An isoleucine on a target loop stood out at this site, with aromatic side chains from the binder gathered around it. The target was a bacterial DUF7689 domain-containing protein, and the design was a 73-residue helical minibinder. None of these binders was made or tested; all structures and binding effects were computed.

Target sequence: MPARLESLFSNLKQANYKITSEESRWYNCTAFAAGETHRWWWPIGAYWPEQAPRHETIESFILAFRALGYAPCDDGALEVGYEKVAIYADESGVPTHMARQLPSGMWTSKCGSLQDIEHETSEALAGFGPSAYGVVVRFLKRSMQK

Starting binder: SLKSEIRKKYREVYEKNKDDDPKELEELSRYFFDPPKLSLLEELDVTPFLKQEATIETMRELIKKIKEKEKKQ

The two are predicted to dock like this:
């Protein structure tokens, strides 16, 4: 169970994450960052908001999440009254993953068809390698509602 | 990288077929944008697939090989 995630993501250690769901093929990282668990979000071959172009670019991800009220921000530090998401990209700048910030300041991610996890830092899923997500290249934030 | 080359082939197929076969393209994307599925590709000989123009059919054939590898895991 935990060994599979740790084998795919070299910066994950037992001390810096925990598994919070079963495996699921019904949703992916981007959908989960958007608060959905019933479909995949991706610019091609899945759901994507109409106001964002179907291109695998950071700019398209920013536009897609603008529909949810997000705007770019400087870092992933916890800000009272705000919630954040992080966009990861590979060394060529192509988007690979998204994580969502929790009220505690920890992060939560869906790892493809594997489980949801909570991880201490956005960097826990960063790294280079065959299955790695690269690095965080953007943070977006919106005001918390309710 | 192998992941990047496979995804490039998917993008080519997507652009050619997005108006005609949207459901098929959605099913294919579940394999080519899923990290555990892509990690299995490193255990397959995909050179013939990479050297030719990709089609929905060649991608289905590659997915069949991925599924066979999954069963052995």
């Amino acid at each position: 169970m935990p060994a599979r995630l740790e084998s795919l993501f070299s910066n994950l250690k037992q001390a810096n994450y925990k598994i919070t769901s079963e495996e699921s093929r019904w949703y992916n990282c981007t959908a989960f960052a958007a608060g959905e668990t019933h479909r995949w979000w991706w610019p091609i071959g899945a759901y994507w908001p109409e106001q964002a172009p179907r291109h695998e670019t950071i700019e398209s991800f920013i536009l897609a999440f603008r529909a949810l009220g997000y705007a770019p921000c400087d870092d992933g530090a916890l800000e009272v009254g705000y919630e954040k998401v992080a966009i990861y990209a590979d060394e060529s700048g192509v988007p690979t993953h998204m994580a969502r910030q929790l009220p505690s300041g920890m992060w939560t991610s869906k790892c493809g068809s594997l489980q949801d996890i909570e991880h201490e830092t956005s960097e826990a899923l960063a790294g280079f390698g065959p299955s790695a997500y690269g690095v965080v290249v953007r943070f977006l934030k919106r005001s918390m509602q309710k | 990288s192998l992941k990047s080359e496979i995804r490039k082939k998917y993008r080519e197929v997507y652009e050619k077929n997005k108006d005609d076969d949207p459901k098929e393209l959605e099913e294919l994307s579940r394999y080519f944008f899923d990290p555990p599925k892509l990690s299995l590709l490193e255990e397959l000989d995909v050179t013939p697939f990479l050297k030719q123009e990709a089609t929905i059919e060649t991608m289905r054939e590659l997915i069949k090989k991925i599924k066979e590898k999954e069963k052995k895991q």

That isoleucine was I44, and binder residues Y10, R11, Y14 and F33 all lay against it. Each candidate below made one replacement in the reference, meaning the best binder up to that point.

## Candidate 1: E26D

E26, in the binder's second helix, rested against target G45. Shortening it to aspartate left the modelled interaction about the same, so the reference stayed. D26 formed a backbone-to-backbone hydrogen bond with G45 and touched target A46, but binder S29 lost its own bond to G45. Gains and losses may have cancelled.

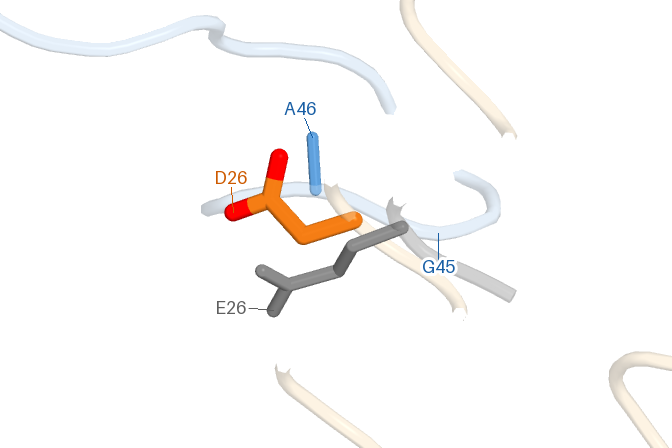
E26D beside target G45 and A46, with the old side chain in gray, the new one in orange and target residues in blue. Dashes in these pictures mark polar contacts in a single prediction; the text counts only contacts that most of the models share.

## Candidate 2: R11W

In the first helix, binder R11 touched target I44 and formed a salt bridge with target E56. Tryptophan here was computed to be strongly unfavorable and was dropped. The complex could not be modelled reliably, although exchanging a flexible cation for a bulky neutral ring would have removed the salt bridge.

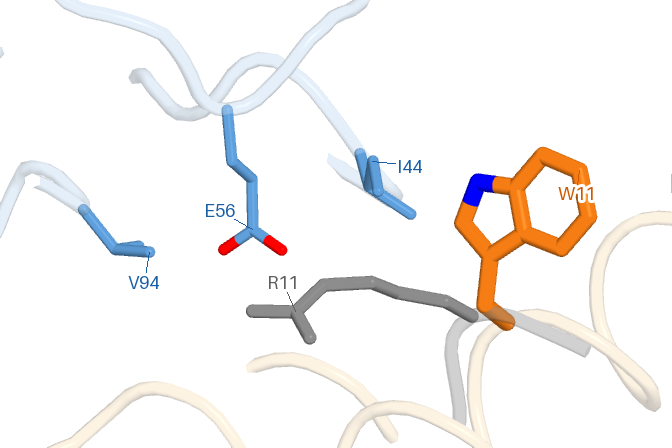
R11W with target I44, E56 and V94.

## Candidate 3: F33V

Binder F33, at the end of the second helix, lay against target W42, I44 and E56. The predicted effect of valine was negative, and phenylalanine stayed. No dependable binding geometry emerged, so it is only a guess that valine was too short to span those residues.

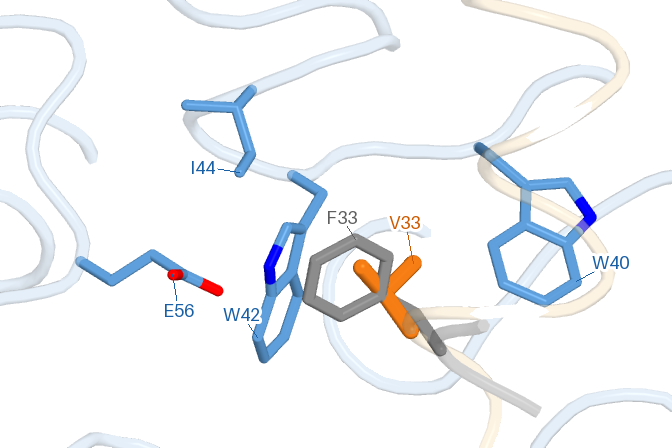
F33V among target W40, W42, I44 and E56.

## Candidate 4: F33I

Isoleucine next replaced the same ring against target W42, I44 and E56. The modelled interaction got weaker, leaving the reference unchanged. I33 touched target W40, W42 and I44 but not E56, the binder shifted, and its D34 lost a hydrogen bond to the target S113 backbone. A branched aliphatic side chain seemed a poor substitute for a flat ring.

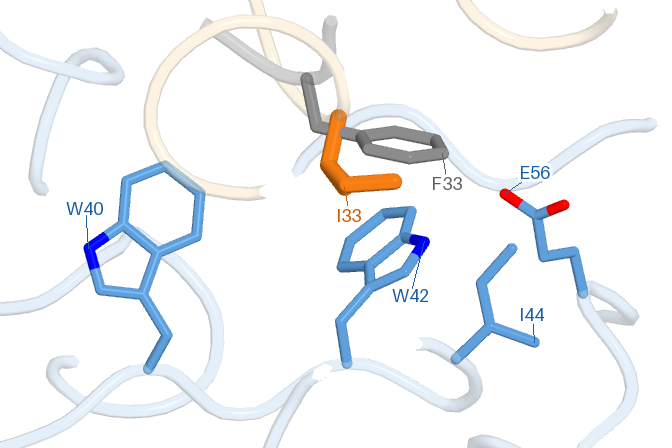
F33I with target W40, W42, I44 and E56.

## Candidate 5: Y14M

Y14, in the binder's first helix, leaned on target I44. Methionine made little predicted difference and was not adopted. It kept the I44 contact, suggesting that another hydrophobic group could serve here. The binder also moved, and target E56 traded its salt bridge with binder R11 for a hydrogen bond with binder Y10.

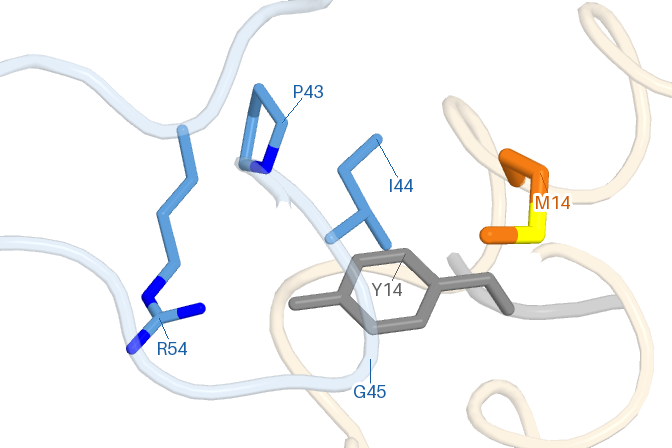
Y14M near target P43, I44, G45 and R54.

## Candidate 6: E26K

Lysine reversed the charge of binder E26, which sat against target G45. This was computed to be unfavorable and was set aside. K26 still touched G45 and nothing else changed, so the contacts did not explain the result.

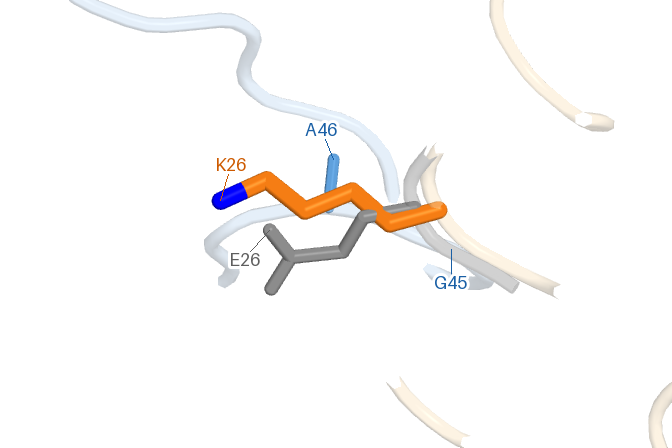
E26K next to target G45 and A46.

## Candidate 7: S29Q

Binder S29, in the second helix, touched target G45 and hydrogen-bonded to its backbone. With glutamine the predicted effect was roughly neutral, and serine remained. Q29 bonded to the target I44 backbone and reached target W40, while binder F33 lost contact with target I44 and E56. The longer side chain apparently redistributed contacts without a net gain.

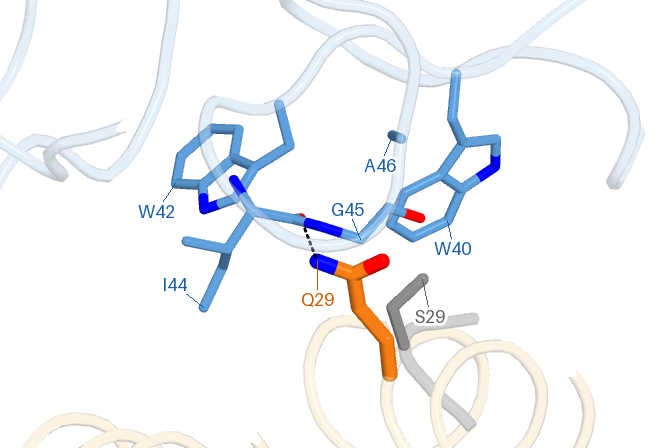
S29Q with target W40, I44 and G45.

## Candidate 8: D34Y

From a binder loop, D34 touched target W40 and S113, hydrogen-bonding to both the backbone and side chain of S113. Tyrosine made the modelled interaction much weaker and was rejected. The binder's placement was too uncertain to read contacts from, but a large ring probably could not reproduce the bonding of a compact carboxylate.

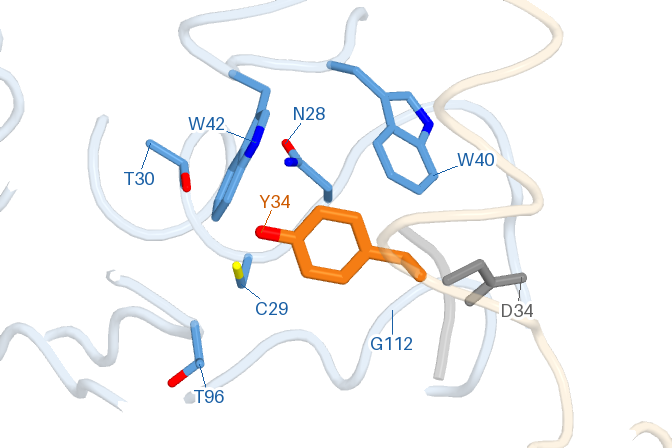
D34Y near target W40, W42 and G112.

## Candidate 9: F33Y

Tyrosine added a hydroxyl to binder F33, the ring against target W42, I44 and E56. The replacement was computed to be favorable, and this candidate became the reference. Y33 kept those contacts and hydrogen-bonded to E56. The likely benefit was a polar partner for that carboxylate at no cost in aromatic packing.

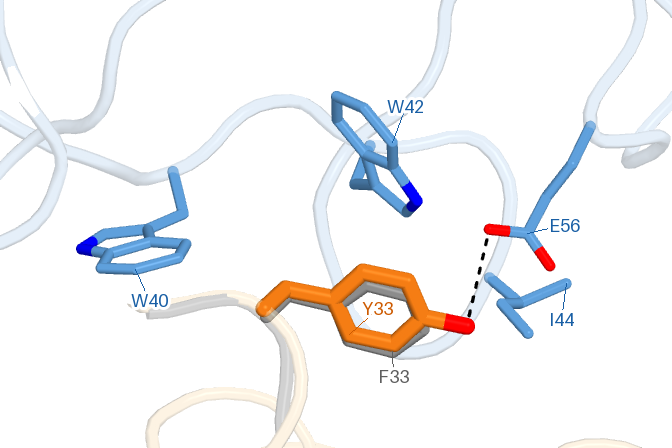
F33Y among target W40, W42, I44 and E56.

## Candidate 10: R30W

Binder R30, in the second helix, lay along target W40. Tryptophan had a negative predicted effect, so arginine stayed. W30 still met W40, but binder D34 no longer did, and binder K3 left target P130. The broad ring may have disturbed its neighbors without adding anything useful.

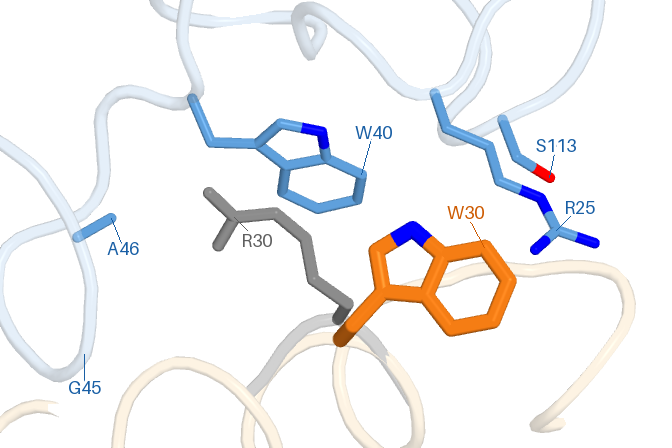
R30W with target R25, W40 and S113.

## Candidate 11: P35S

P35 began the binder's third helix and rested on target Y133. With serine the modelled interaction got stronger, and P35S joined F33Y in the reference. S35 only grazed Y133, while binder Y14, Y31 and P36 gained contacts with target G45, R25 and C111, respectively. Removing the rigid proline perhaps let the surrounding interface settle.

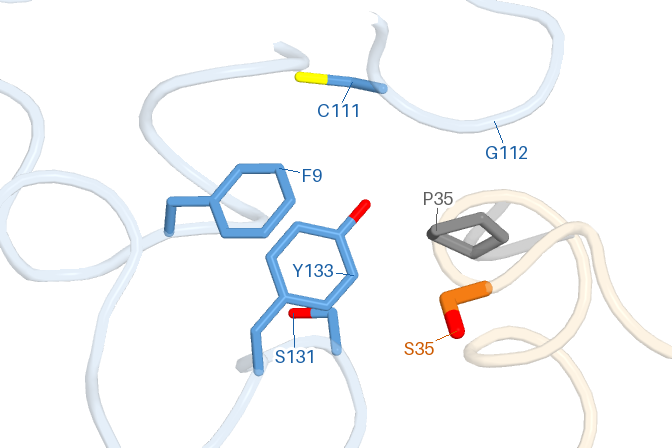
P35S near target F9, C111 and Y133.

## Candidate 12: R30F

Phenylalanine replaced binder R30, which still lay along target W40. The change was computed to be unfavorable and was not kept. F30 held the W40 contact, but hydrogen bonds from binder S29 to target G45 and from binder K37 to target S113 disappeared. As with tryptophan, touching W40 seemed insufficient.

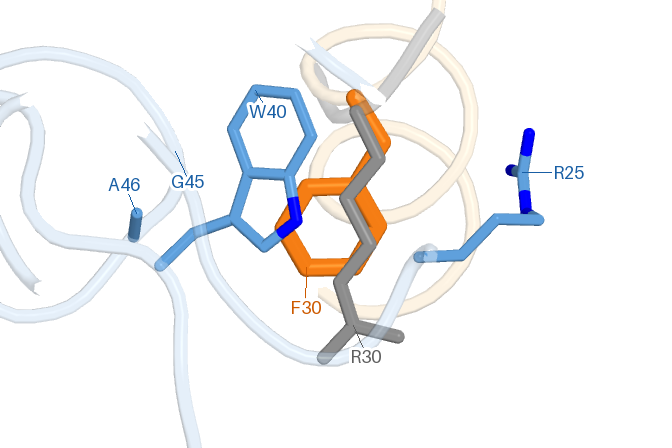
R30F beside target R25, W40, G45 and A46.

## Candidate 13: R11E

Glutamate reversed the charge of binder R11, the salt-bridge partner of target E56. The predicted effect was negative, and R11 was retained. E11 put a negative charge close to E56, and binder Y33 lost its hydrogen bond to that residue. Together with R11W, this suggested that the positive charge mattered.

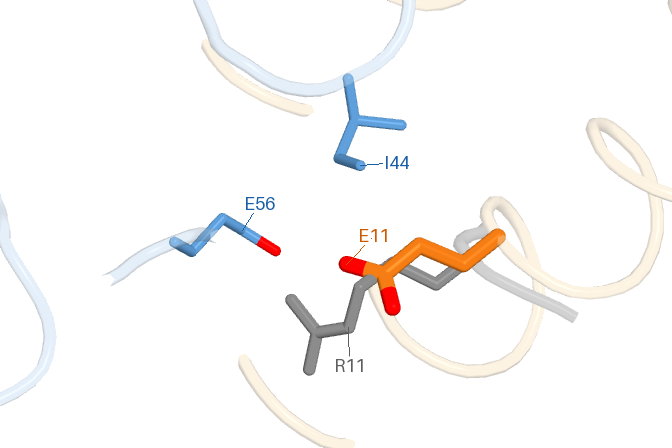
R11E with target I44 and E56.

## Candidate 14: E26D

In the reference carrying F33Y and P35S, binder E26 only brushed target G45, and aspartate was tried again. It was computed to be favorable and was carried forward.

As before, D26 formed a backbone-to-backbone bond with G45 and touched target A46, binder R30 bonded to the target R25 backbone, and binder S29 lost its bond to G45. This time, salt bridges also appeared from binder K37 to target E23 and from binder E70 to target R25. These may explain why the same replacement fared differently in a new background.

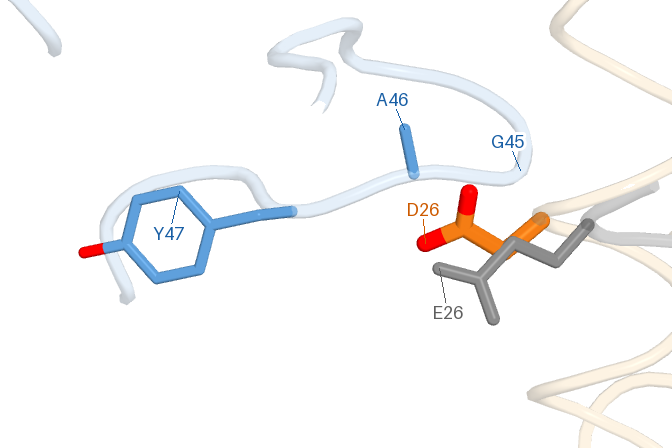
E26D beside target G45, A46 and Y47.

## Candidate 15: P36A

Binder P36, in the third helix, nestled against target C111, G112 and L114. The modelled interaction got far weaker with alanine, so proline stayed. A36 reached only L114, and both the binder D26 bond to target G45 and the binder D34 salt bridge to target R25 were lost. This proline probably supplied a fitting shape as well as backbone restraint.

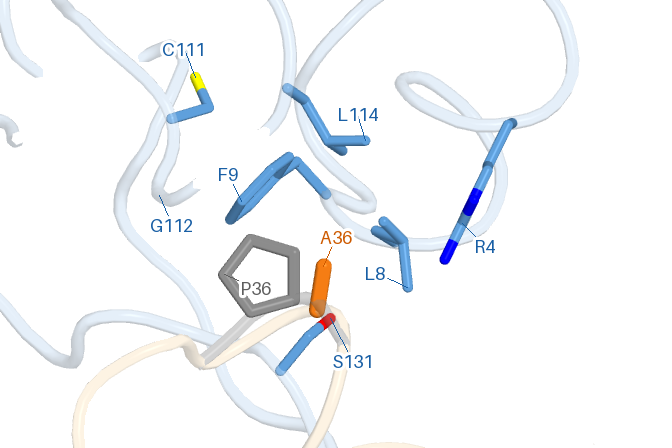
P36A with target C111, G112 and L114.

## Candidate 16: S29N

Asparagine replaced binder S29, which now touched target G45 without a hydrogen bond. The predicted effect was strongly negative, and the reference stood. N29 bonded to the target I44 backbone, but binder D26 lost its hold on target G45 and A46, and binder Y10 left I44. Glutamine had been tolerated earlier, so extra bulk may have become costly once D26 lay against this loop.

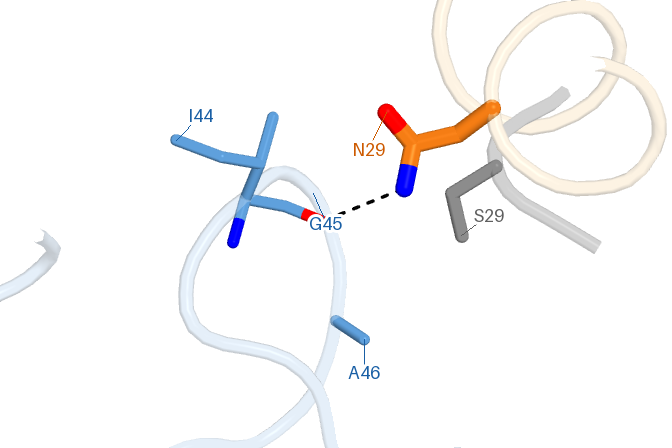
S29N near target I44, G45 and A46.

## Candidate 17: R30Q

Binder R30 now both lay on target W40 and hydrogen-bonded to the target R25 backbone. Glutamine was computed to be highly unfavorable and was discarded. Q30 kept the W40 contact but lost the bond, and binder D26 came away from target G45 and A46. Arginine's combination of reach, charge and hydrogen-bond donors probably supplied what glutamine and the aromatics could not.

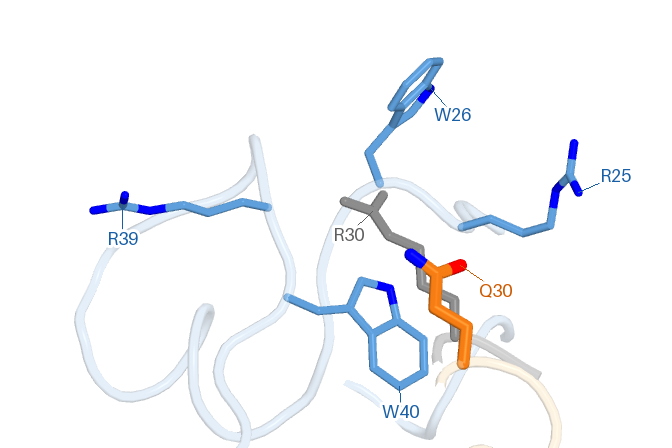
R30Q with target R25, W26, R39 and W40.

## The resulting design

The best design was candidate 14, carrying E26D, F33Y and P35S. Its modelled interaction was far stronger than that of the starting binder, and its interface was predicted with confidence.

Final binder: SLKSEIRKKYREVYEKNKDDDPKELDELSRYFYDSPKLSLLEELDVTPFLKQEATIETMRELIKKIKEKEKKQ

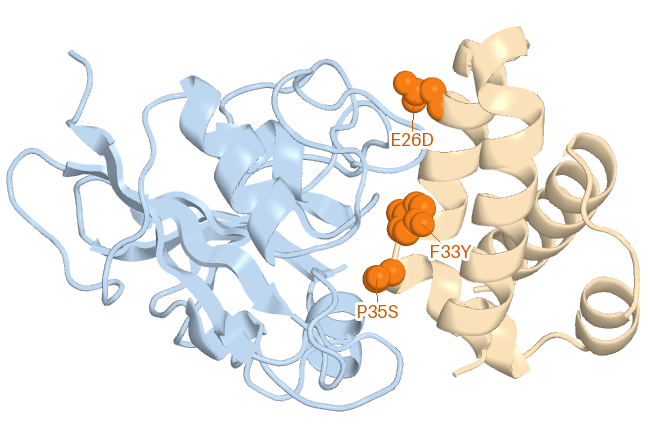
The whole final complex, with the target in pale blue, the binder in pale orange and the side chains of D26, Y33 and S35 as orange spheres.

Around target W42, I44 and E56, the predictions favored aromatic packing combined with polar partners for the glutamate: tyrosine at binder position 33 and arginine at 11. Binder Y10 and Y14 covered I44, with methionine tolerated at 14. Along target G45 and A46, they favored small side chains, namely serine at binder position 29 and, once F33Y and P35S were present, aspartate at 26.

Elsewhere, the models preferred binder R30 for target W40 and the R25 backbone, binder D34 for target S113 and R25, and binder P36 against target C111, G112 and L114, with serine preceding that proline. The replacements to avoid, by these predictions, were charge reversals at binder positions 11 and 26, aromatic rings at 11, 30 and 34, branched aliphatics at 33, glutamine at 30, alanine at 36, and asparagine at 29 alongside D26.